Designing a nanobody against a DUF5678 domain

How does a protein grip a surface where charged and nonpolar side chains lie side by side? This site, on a DUF5678 domain-containing protein from Bacillales, spans a glutamate-rich helix, a strand bearing lysines, and hydrophobic residues among them. A binder must cover the nonpolar parts without leaving charges stranded from both water and a partner. Every structure and outcome here comes from computational prediction, and no binding has been measured.

The target sequence is: MNWEDVRQAFPKHWVLIEATGAYTNGQSERILEEITPLKKFSNSPEAMRAYQEIHREEPNRELYVLHTSRKRPNIIEKKRVGVRR

The starting nanobody is: QVQLQESGGGLVQAGGSLRLSCAASGRSISLFTMGWFRQAPGKEREFVAAITPIDDRTYDADSVKGRFAISRDNAKNTVYLQMNSLKPEDTAVYYCAAAYGTRNPFGEENYRYWGQGTQVTVSS

In silico complex, binder last:
């Protein structure tokens, strides 16, 4: 699914999604090409708690909490920081 | 952290019904994809049914479609498998499994937590 497919399937909801295919463009924007919706919520606090639970247990999954009223995800990837040692 | 315990197995005549239960403890199942798998003697474990946390969407193996129904009760932290019109080929150990939301509910490799299984035997 792309983001528009998610918006049409779950209108007016907070969704917890997984990016299953994504890349970062030359402007540091994370472009989500394949999305798996994991759960929908009526409010952001519940969605954020679900995100935190899964992230704690499976930190390597690329997860986002978004409201489907947003036409674009607008995800900006933070610049990677080289860490000494 | 999540423990799964199956119950409700037993001996039943062909054409009969059973309801399996999978009680979870340690964590709420509300974020999990829950699945049922089965393994007959001498065979590989195979997918039976799954229910996802997104809209409680269900998936059924073709061999059980129309006969088995998976459901969940988040308040009781329990998943069920209603098995109707049972056939001798349904004889197997039935396992409950859980994964935090998954792209592919059919593959057993996608499930992190497993119960110990319950025997279902269908006599002719």
């Amino acid at each position: 699914m792309n983001w528009e497919d998610v918006r049409q399937a779950f209108p007016k909801h907070w969704v917890l999604i997984e990016a299953t295919g994504a890349y970062t463009n030359g402007q540091s924007e994370r472009i989500l090409e394949e999305i798996t919706p994991l759960k929908k919520f009526s409010n952001s606090p519940e969605a954020m708690r679900a995100y935190q639970e899964i992230h704690r247990e499976e930190p390597n999954r690329e997860l986002y909490v978004l409201h489907t009223s947003r036409k674009r995800p607008n995800i900006i990837e933070k610049k990677r920081v080289g860490v000494r040692r | 952290q999540v423990q799964l315990q199956e119950s409700g197995g037993g001996l039943v005549q062909a054409g009969g019904s059973l309801r399996l239960s999978c009680a979870a403890s340690g964590r709420s199942i509300s974020l999990f994809t829950m699945g049922w798998f089965r393994q007959a003697p001498g065979k590989e474990r195979e997918f039976v049914a799954a229910i996802t946390p997104i809209d409680d969407r269900t998936y059924d193996a073709d061999s059980v479609k129309g006969r088995f129904a998976i459901s969940r009760d988040n308040a009781k932290n329990t998943v069920y498998l209603q098995m109707n019109s049972l056939k001798p080929e349904d004889t197997a150990v039935y396992y409950c499994a859980a994964a935090y939301g998954t792209r592919n509910p059919f593959g057993e490799e996608n499930y992190r937590y497993w119960g110990q299984g319950t025997q279902v035997t269908v006599s002719s």

Numbering is sequential along each chain, with no antibody scheme. Replacements are always in the binder, and each candidate is compared with the reference, the best design up to that point.

Problem. What happens with Y100R, in CDR3?

Solution. The predicted effect is strongly negative, and the reference stays. Y100 hydrogen-bonds to target E53, lies against the target's E53, I54, E57 and E58, and reaches R61 through its backbone. With arginine, no reliable binding arrangement is found. A positive charge might seem ideal among glutamates, but the flat, largely nonpolar ring probably matters more.

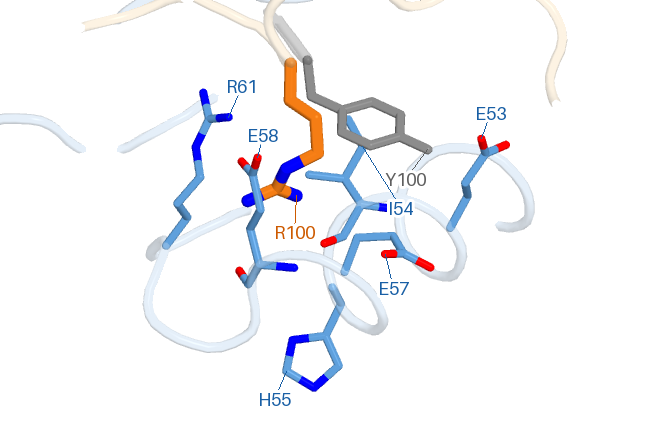
Y100R overlaid on the reference pose near target E53, I54, E57, E58 and R61, with the old side chain gray, the new one orange and target residues blue. Throughout, dashed lines are the polar contacts of just the one model drawn; only those that persist from model to model count as bonds in the text.

Problem. How does L31N, in CDR1, fare?

Solution. It ranks far lower and is dropped. L31 rests against target K39, A50 and E53, bridging strand and helix, whereas the asparagine candidate cannot be placed with confidence. A polar amide is likely a poor partner for alanine and the hydrocarbon stems of the charged residues.

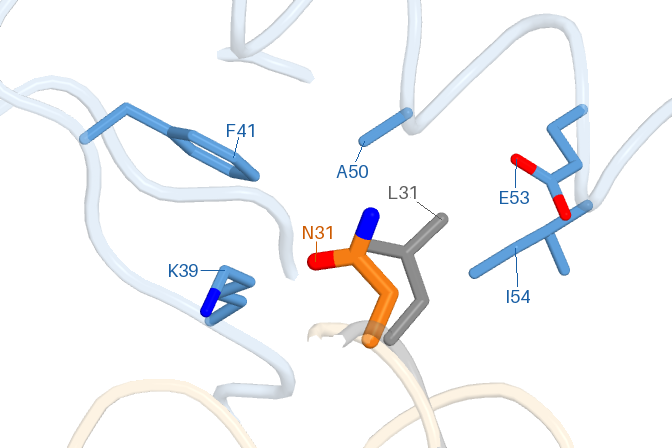
L31N overlaid on the reference pose near target K39, A50 and E53.

Problem. What follows from G101A and R103K together, in CDR3?

Solution. The pair is computed to be favorable and becomes the reference. G101 only grazes target L38 and R61, while A101 sits against L38 and makes a backbone hydrogen bond to R61. R103 has no lasting contact, while K103 lies along target T20 and T36. Both add contact, so neither can take the credit alone.

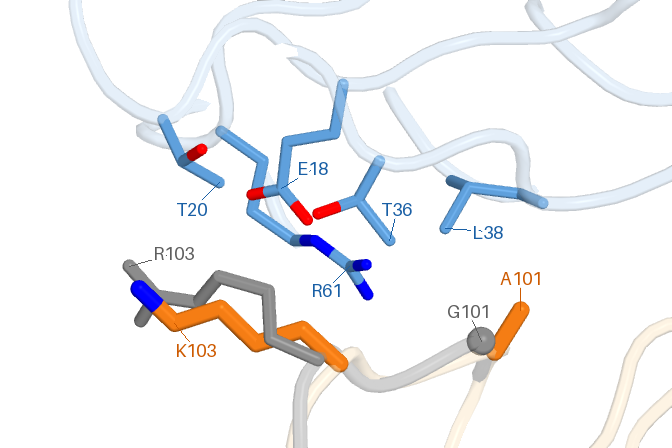
G101A and R103K with target T20, T36, L38 and R61.

Problem. What does K103P do to this loop?

Solution. The ranking is essentially unchanged, so lysine stays. Proline keeps the contact with target T36 but gives up T20. The positive charge appears dispensable here.

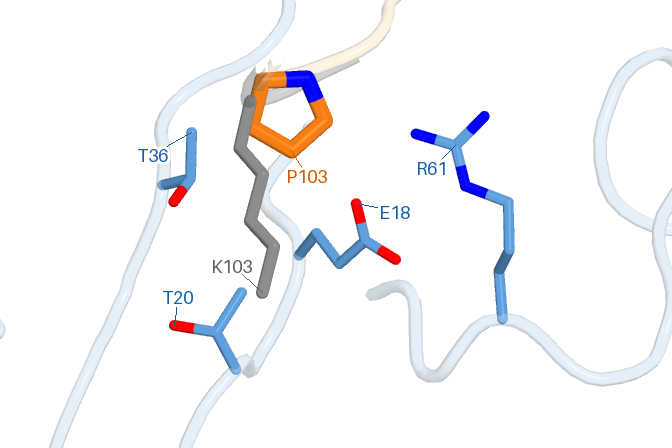
K103P with target E18, T20, T36 and R61.

Problem. What is the effect of S30D, in CDR1?

Solution. The predicted effect is neutral, and serine is retained. S30 only brushes target K39 in this reference, and D30 hydrogen-bonds to it through the backbone. The new carboxylate forms no salt bridge, which may be why it adds nothing.

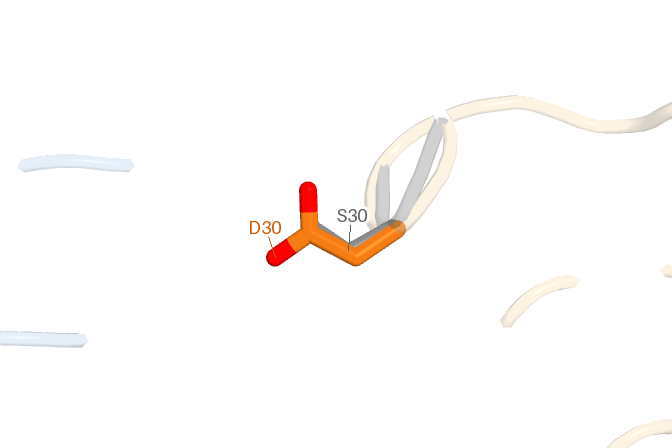
S30D, with no target residue near enough to be drawn.

Problem. How does the design respond to R27N in CDR1 with Y100H in CDR3?

Solution. This candidate ranks much lower and is set aside. In the reference, R27 forms salt bridges with target E53 and E57, despite the like charge of nearby R56, and Y100 lies on the same helix. With both replaced, no dependable complex emerges. Lost charge pairing, a smaller ring, or both could be responsible.

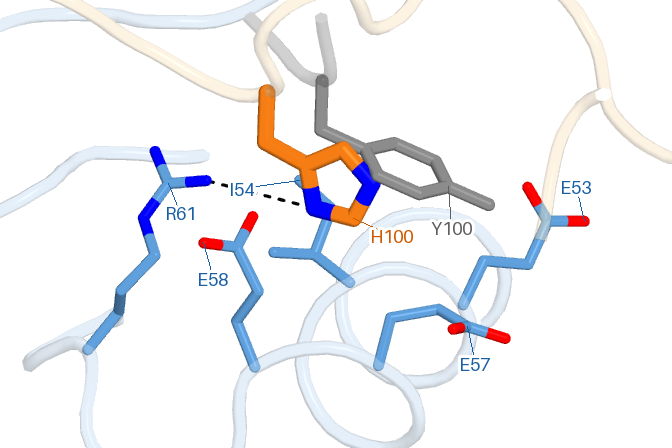
Y100H with target E53, I54, E57, E58 and R61.

Problem. What comes of P53V, in CDR2?

Solution. It is computed to be highly unfavorable, and proline stays. Valine still touches target K39, but the neighboring binder I54 loses its backbone-to-backbone hydrogen bond with target L38. New links from binder S30 to target K39 and binder R112 to target E58 do not compensate. Proline's constrained ring probably holds the loop in position against the strand.

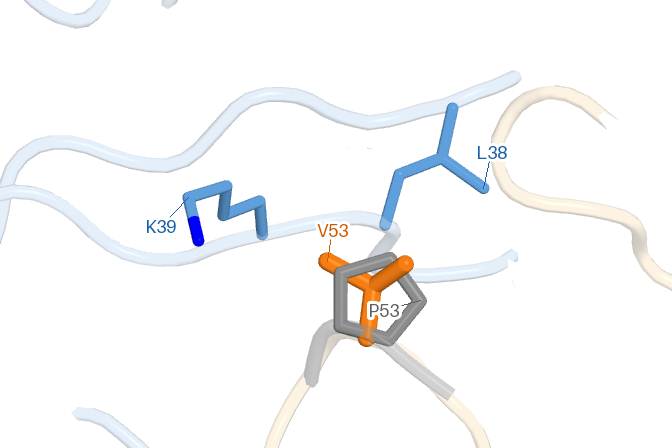
P53V with target L38 and K39.

Problem. Where does L31K in CDR1, combined with D55G in CDR2, rank?

Solution. It ranks far below the reference and is discarded. The leucine's contacts with target K39, A50 and E53 and the aspartate's salt bridge with target K40 give way to an uncertain placement of the whole binder. Lysine brings a like charge toward K39, and glycine cannot pair with K40, but their effects cannot be separated.

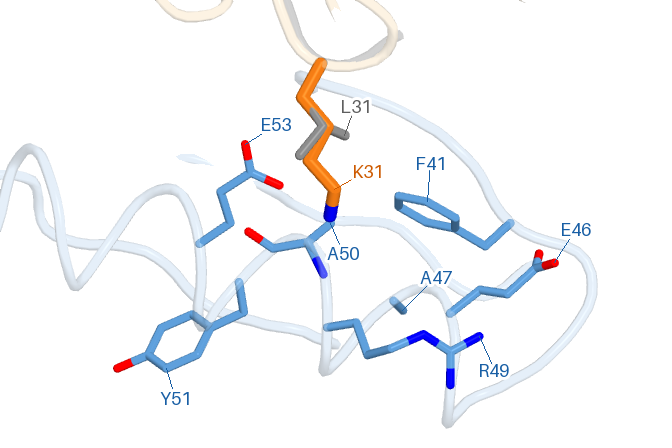
L31K overlaid on the reference pose near target F41, E46, A50 and E53.

Problem. What happens with T102G, in CDR3?

Solution. The predicted effect is positive, making this the reference. T102 only skims target R61, and G102 lightly meets E18, T36, L38 and R61. Binder K103 meanwhile leaves target T36 for a salt bridge with E58, close to the like charge of R61. Glycine's own contacts are faint, so the gain may come from letting the loop bend and settle closer.

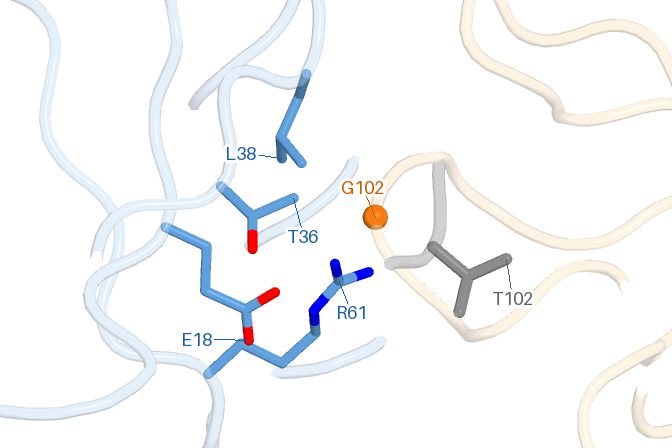
T102G with target E18, T36, L38 and R61.

Problem. What does K103P do now, with glycine beside it?

Solution. This candidate ranks higher and is carried forward. Proline rests on target T20 and T36, giving up lysine's salt bridge with E58 but also its closeness to R61. Binder S30 gains a backbone hydrogen bond to target K39, while binder R27 loses its salt bridge to E53 and binder R112 its bonds to E57. The same replacement was neutral beside threonine, so glycine may supply the bend that seats the ring.

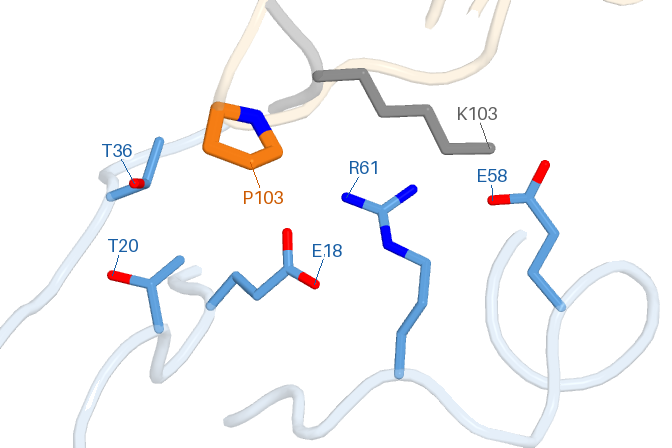
K103P with target T20, T36, E58 and R61.

Problem. How does R112H, in CDR3, fare?

Solution. The predicted effect is sharply negative, so arginine remains. R112 has only glancing contact with target E57 and E58, and histidine only with E58. That difference hardly explains the result. Longer-range attraction to the acidic helix is one possible factor, since histidine is mostly uncharged.

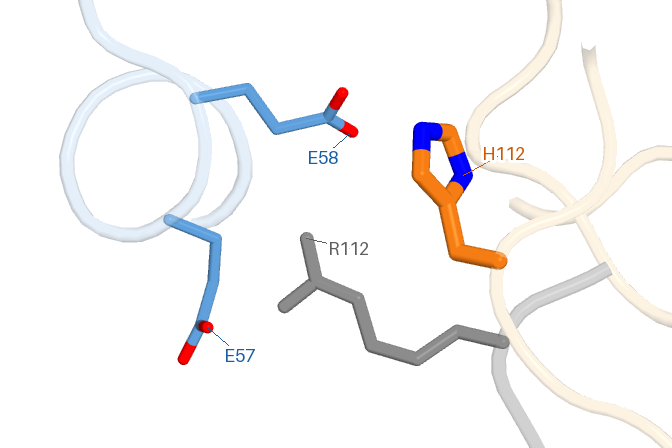
R112H with target E57 and E58.

Problem. What results from P53I in CDR2 together with G102T in CDR3?

Solution. The combination is computed to be very unfavorable and is not kept. Isoleucine adds target L38 to proline's contact with K39, yet binder I54 again loses its backbone bond to L38. T102 lacks even glycine's light contacts. Binder R27 regains target E53, while nearing R56, and Y100 regains its backbone bond to R61, without rescuing the candidate. Earlier results cast suspicion on both replacements.

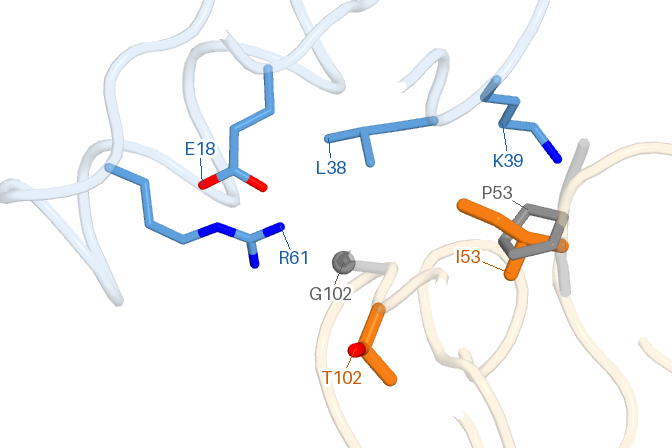
P53I and G102T with target E18, L38, K39 and R61.

Problem. What about S30E, in CDR1?

Solution. It ranks level with the reference, which stays. Serine's backbone hydrogen bond to target K39 fades to a slight touch, while binder R27 pairs with target E53 and approaches R56. Like aspartate, glutamate forms no salt bridge with K39, suggesting that this side chain contributes little.

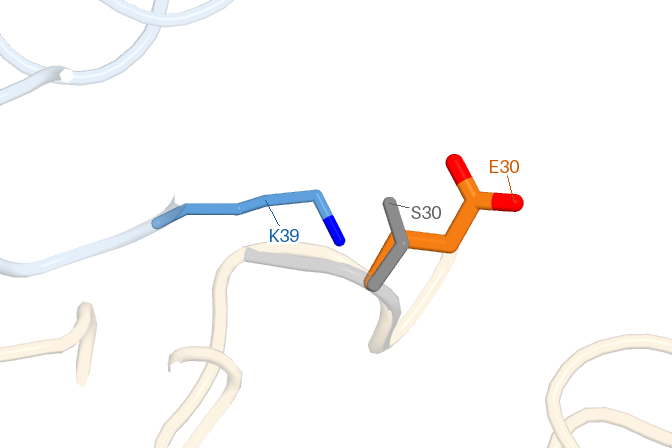
S30E with target K39.

Problem. What is the effect of R27K, in CDR1?

Solution. No appreciable change is computed, and arginine is kept. Lysine preserves the salt bridge with target E57, though it sits near the positive R56. Either long cationic side chain seems able to serve.

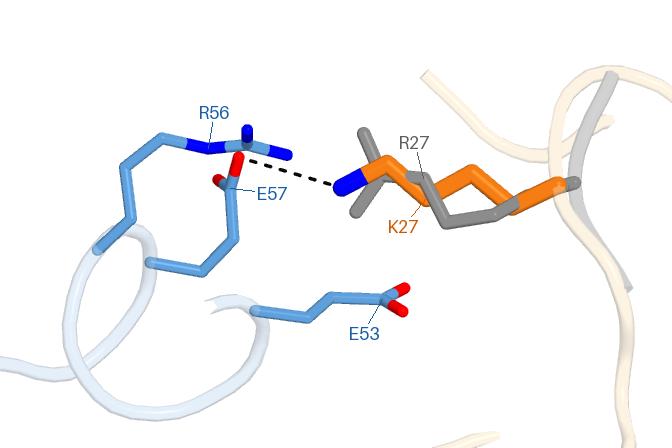
R27K with target E53, R56 and E57.

Problem. How does I54F in CDR2 work with Y100H in CDR3?

Solution. The pair ranks far lower and is dropped. Binder I54 nestles among target F10, P37, L38 and K39 and bonds to the L38 backbone, while Y100 covers the helix and bonds to E53. The candidate yields no trustworthy arrangement. Phenylalanine may be too bulky, but Y100H also appeared in an earlier steep drop and could account for this one.

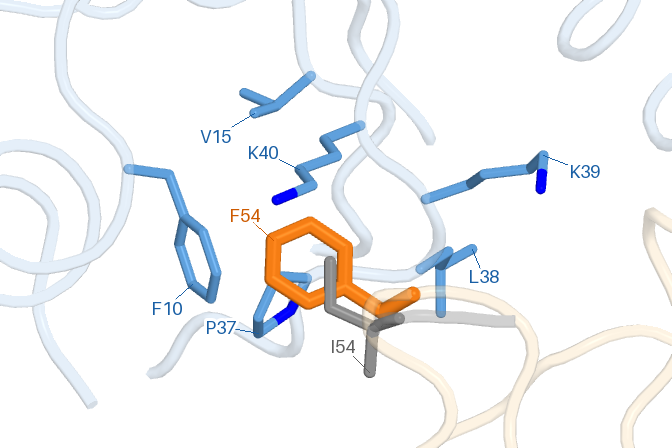
I54F with target F10, P37, L38 and K39.

Problem. What does L31M do in CDR1?

Solution. Its predicted effect is strongly negative, and leucine stays. Methionine keeps target K39 and A50 but trades E53 for target I54, and binder R112 gains a hydrogen bond to the backbone of target E57. So modest a shift does not fully explain the loss. Considered with asparagine, it suggests that leucine's branched shape matters along with its nonpolar character.

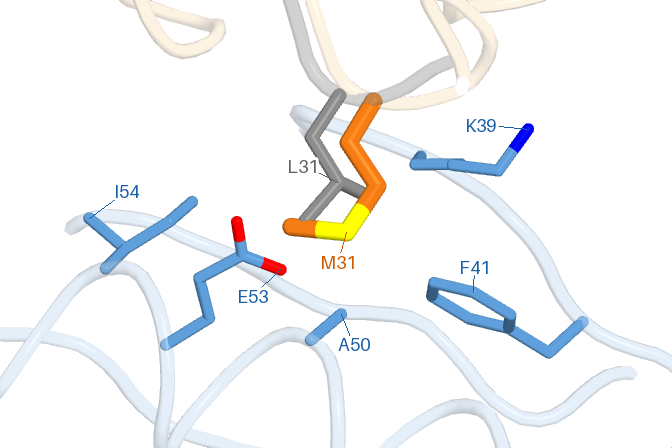
L31M with target K39, A50, E53 and I54.

The best design overall carries G101A, T102G and R103P relative to the start. It ranks far higher than the starting nanobody, and its interface is predicted with confidence.

Its sequence is: QVQLQESGGGLVQAGGSLRLSCAASGRSISLFTMGWFRQAPGKEREFVAAITPIDDRTYDADSVKGRFAISRDNAKNTVYLQMNSLKPEDTAVYYCAAAYAGPNPFGEENYRYWGQGTQVTVSS

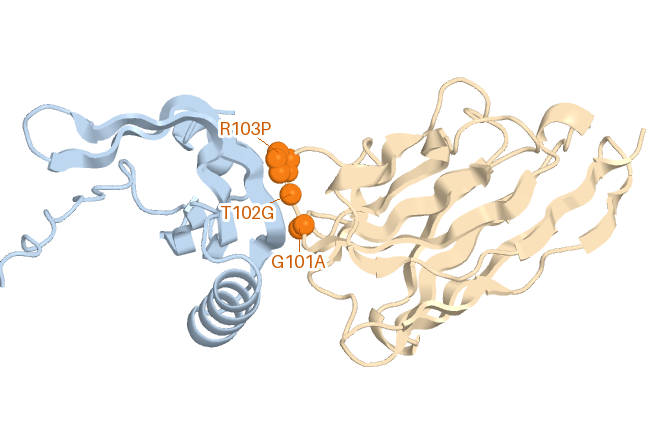
The final complex, with the target pale blue, the binder pale orange and side chains that differ from the start as orange spheres.

What, then, does this target want? The predictions favor a binder that covers strand and helix with closely fitted, mostly nonpolar side chains. Binder position 31 prefers leucine against target K39, A50 and E53, and position 100 prefers tyrosine, lying on the helix and hydrogen-bonding to E53. Binder P53 appears to position binder I54 against target F10 and P37 through K39, with a backbone bond to L38. In CDR3, compact residues do best: A101 on target L38, a flexible G102, and P103 on target T20 and T36.

Charged partners complete the modelled interface: arginine or lysine at binder position 27 for target E57, arginine at 112 near the acidic helix, and D55 for target K40, although D55, like binder I54, is never replaced alone. Position 30 tolerates serine or an acid. The predictions argue against polar or longer side chains at 31, giving up the tyrosine at 100, beta-branched residues at 53 or 102, and histidine at 112. They also caution against adding a charge merely because its opposite lies nearby.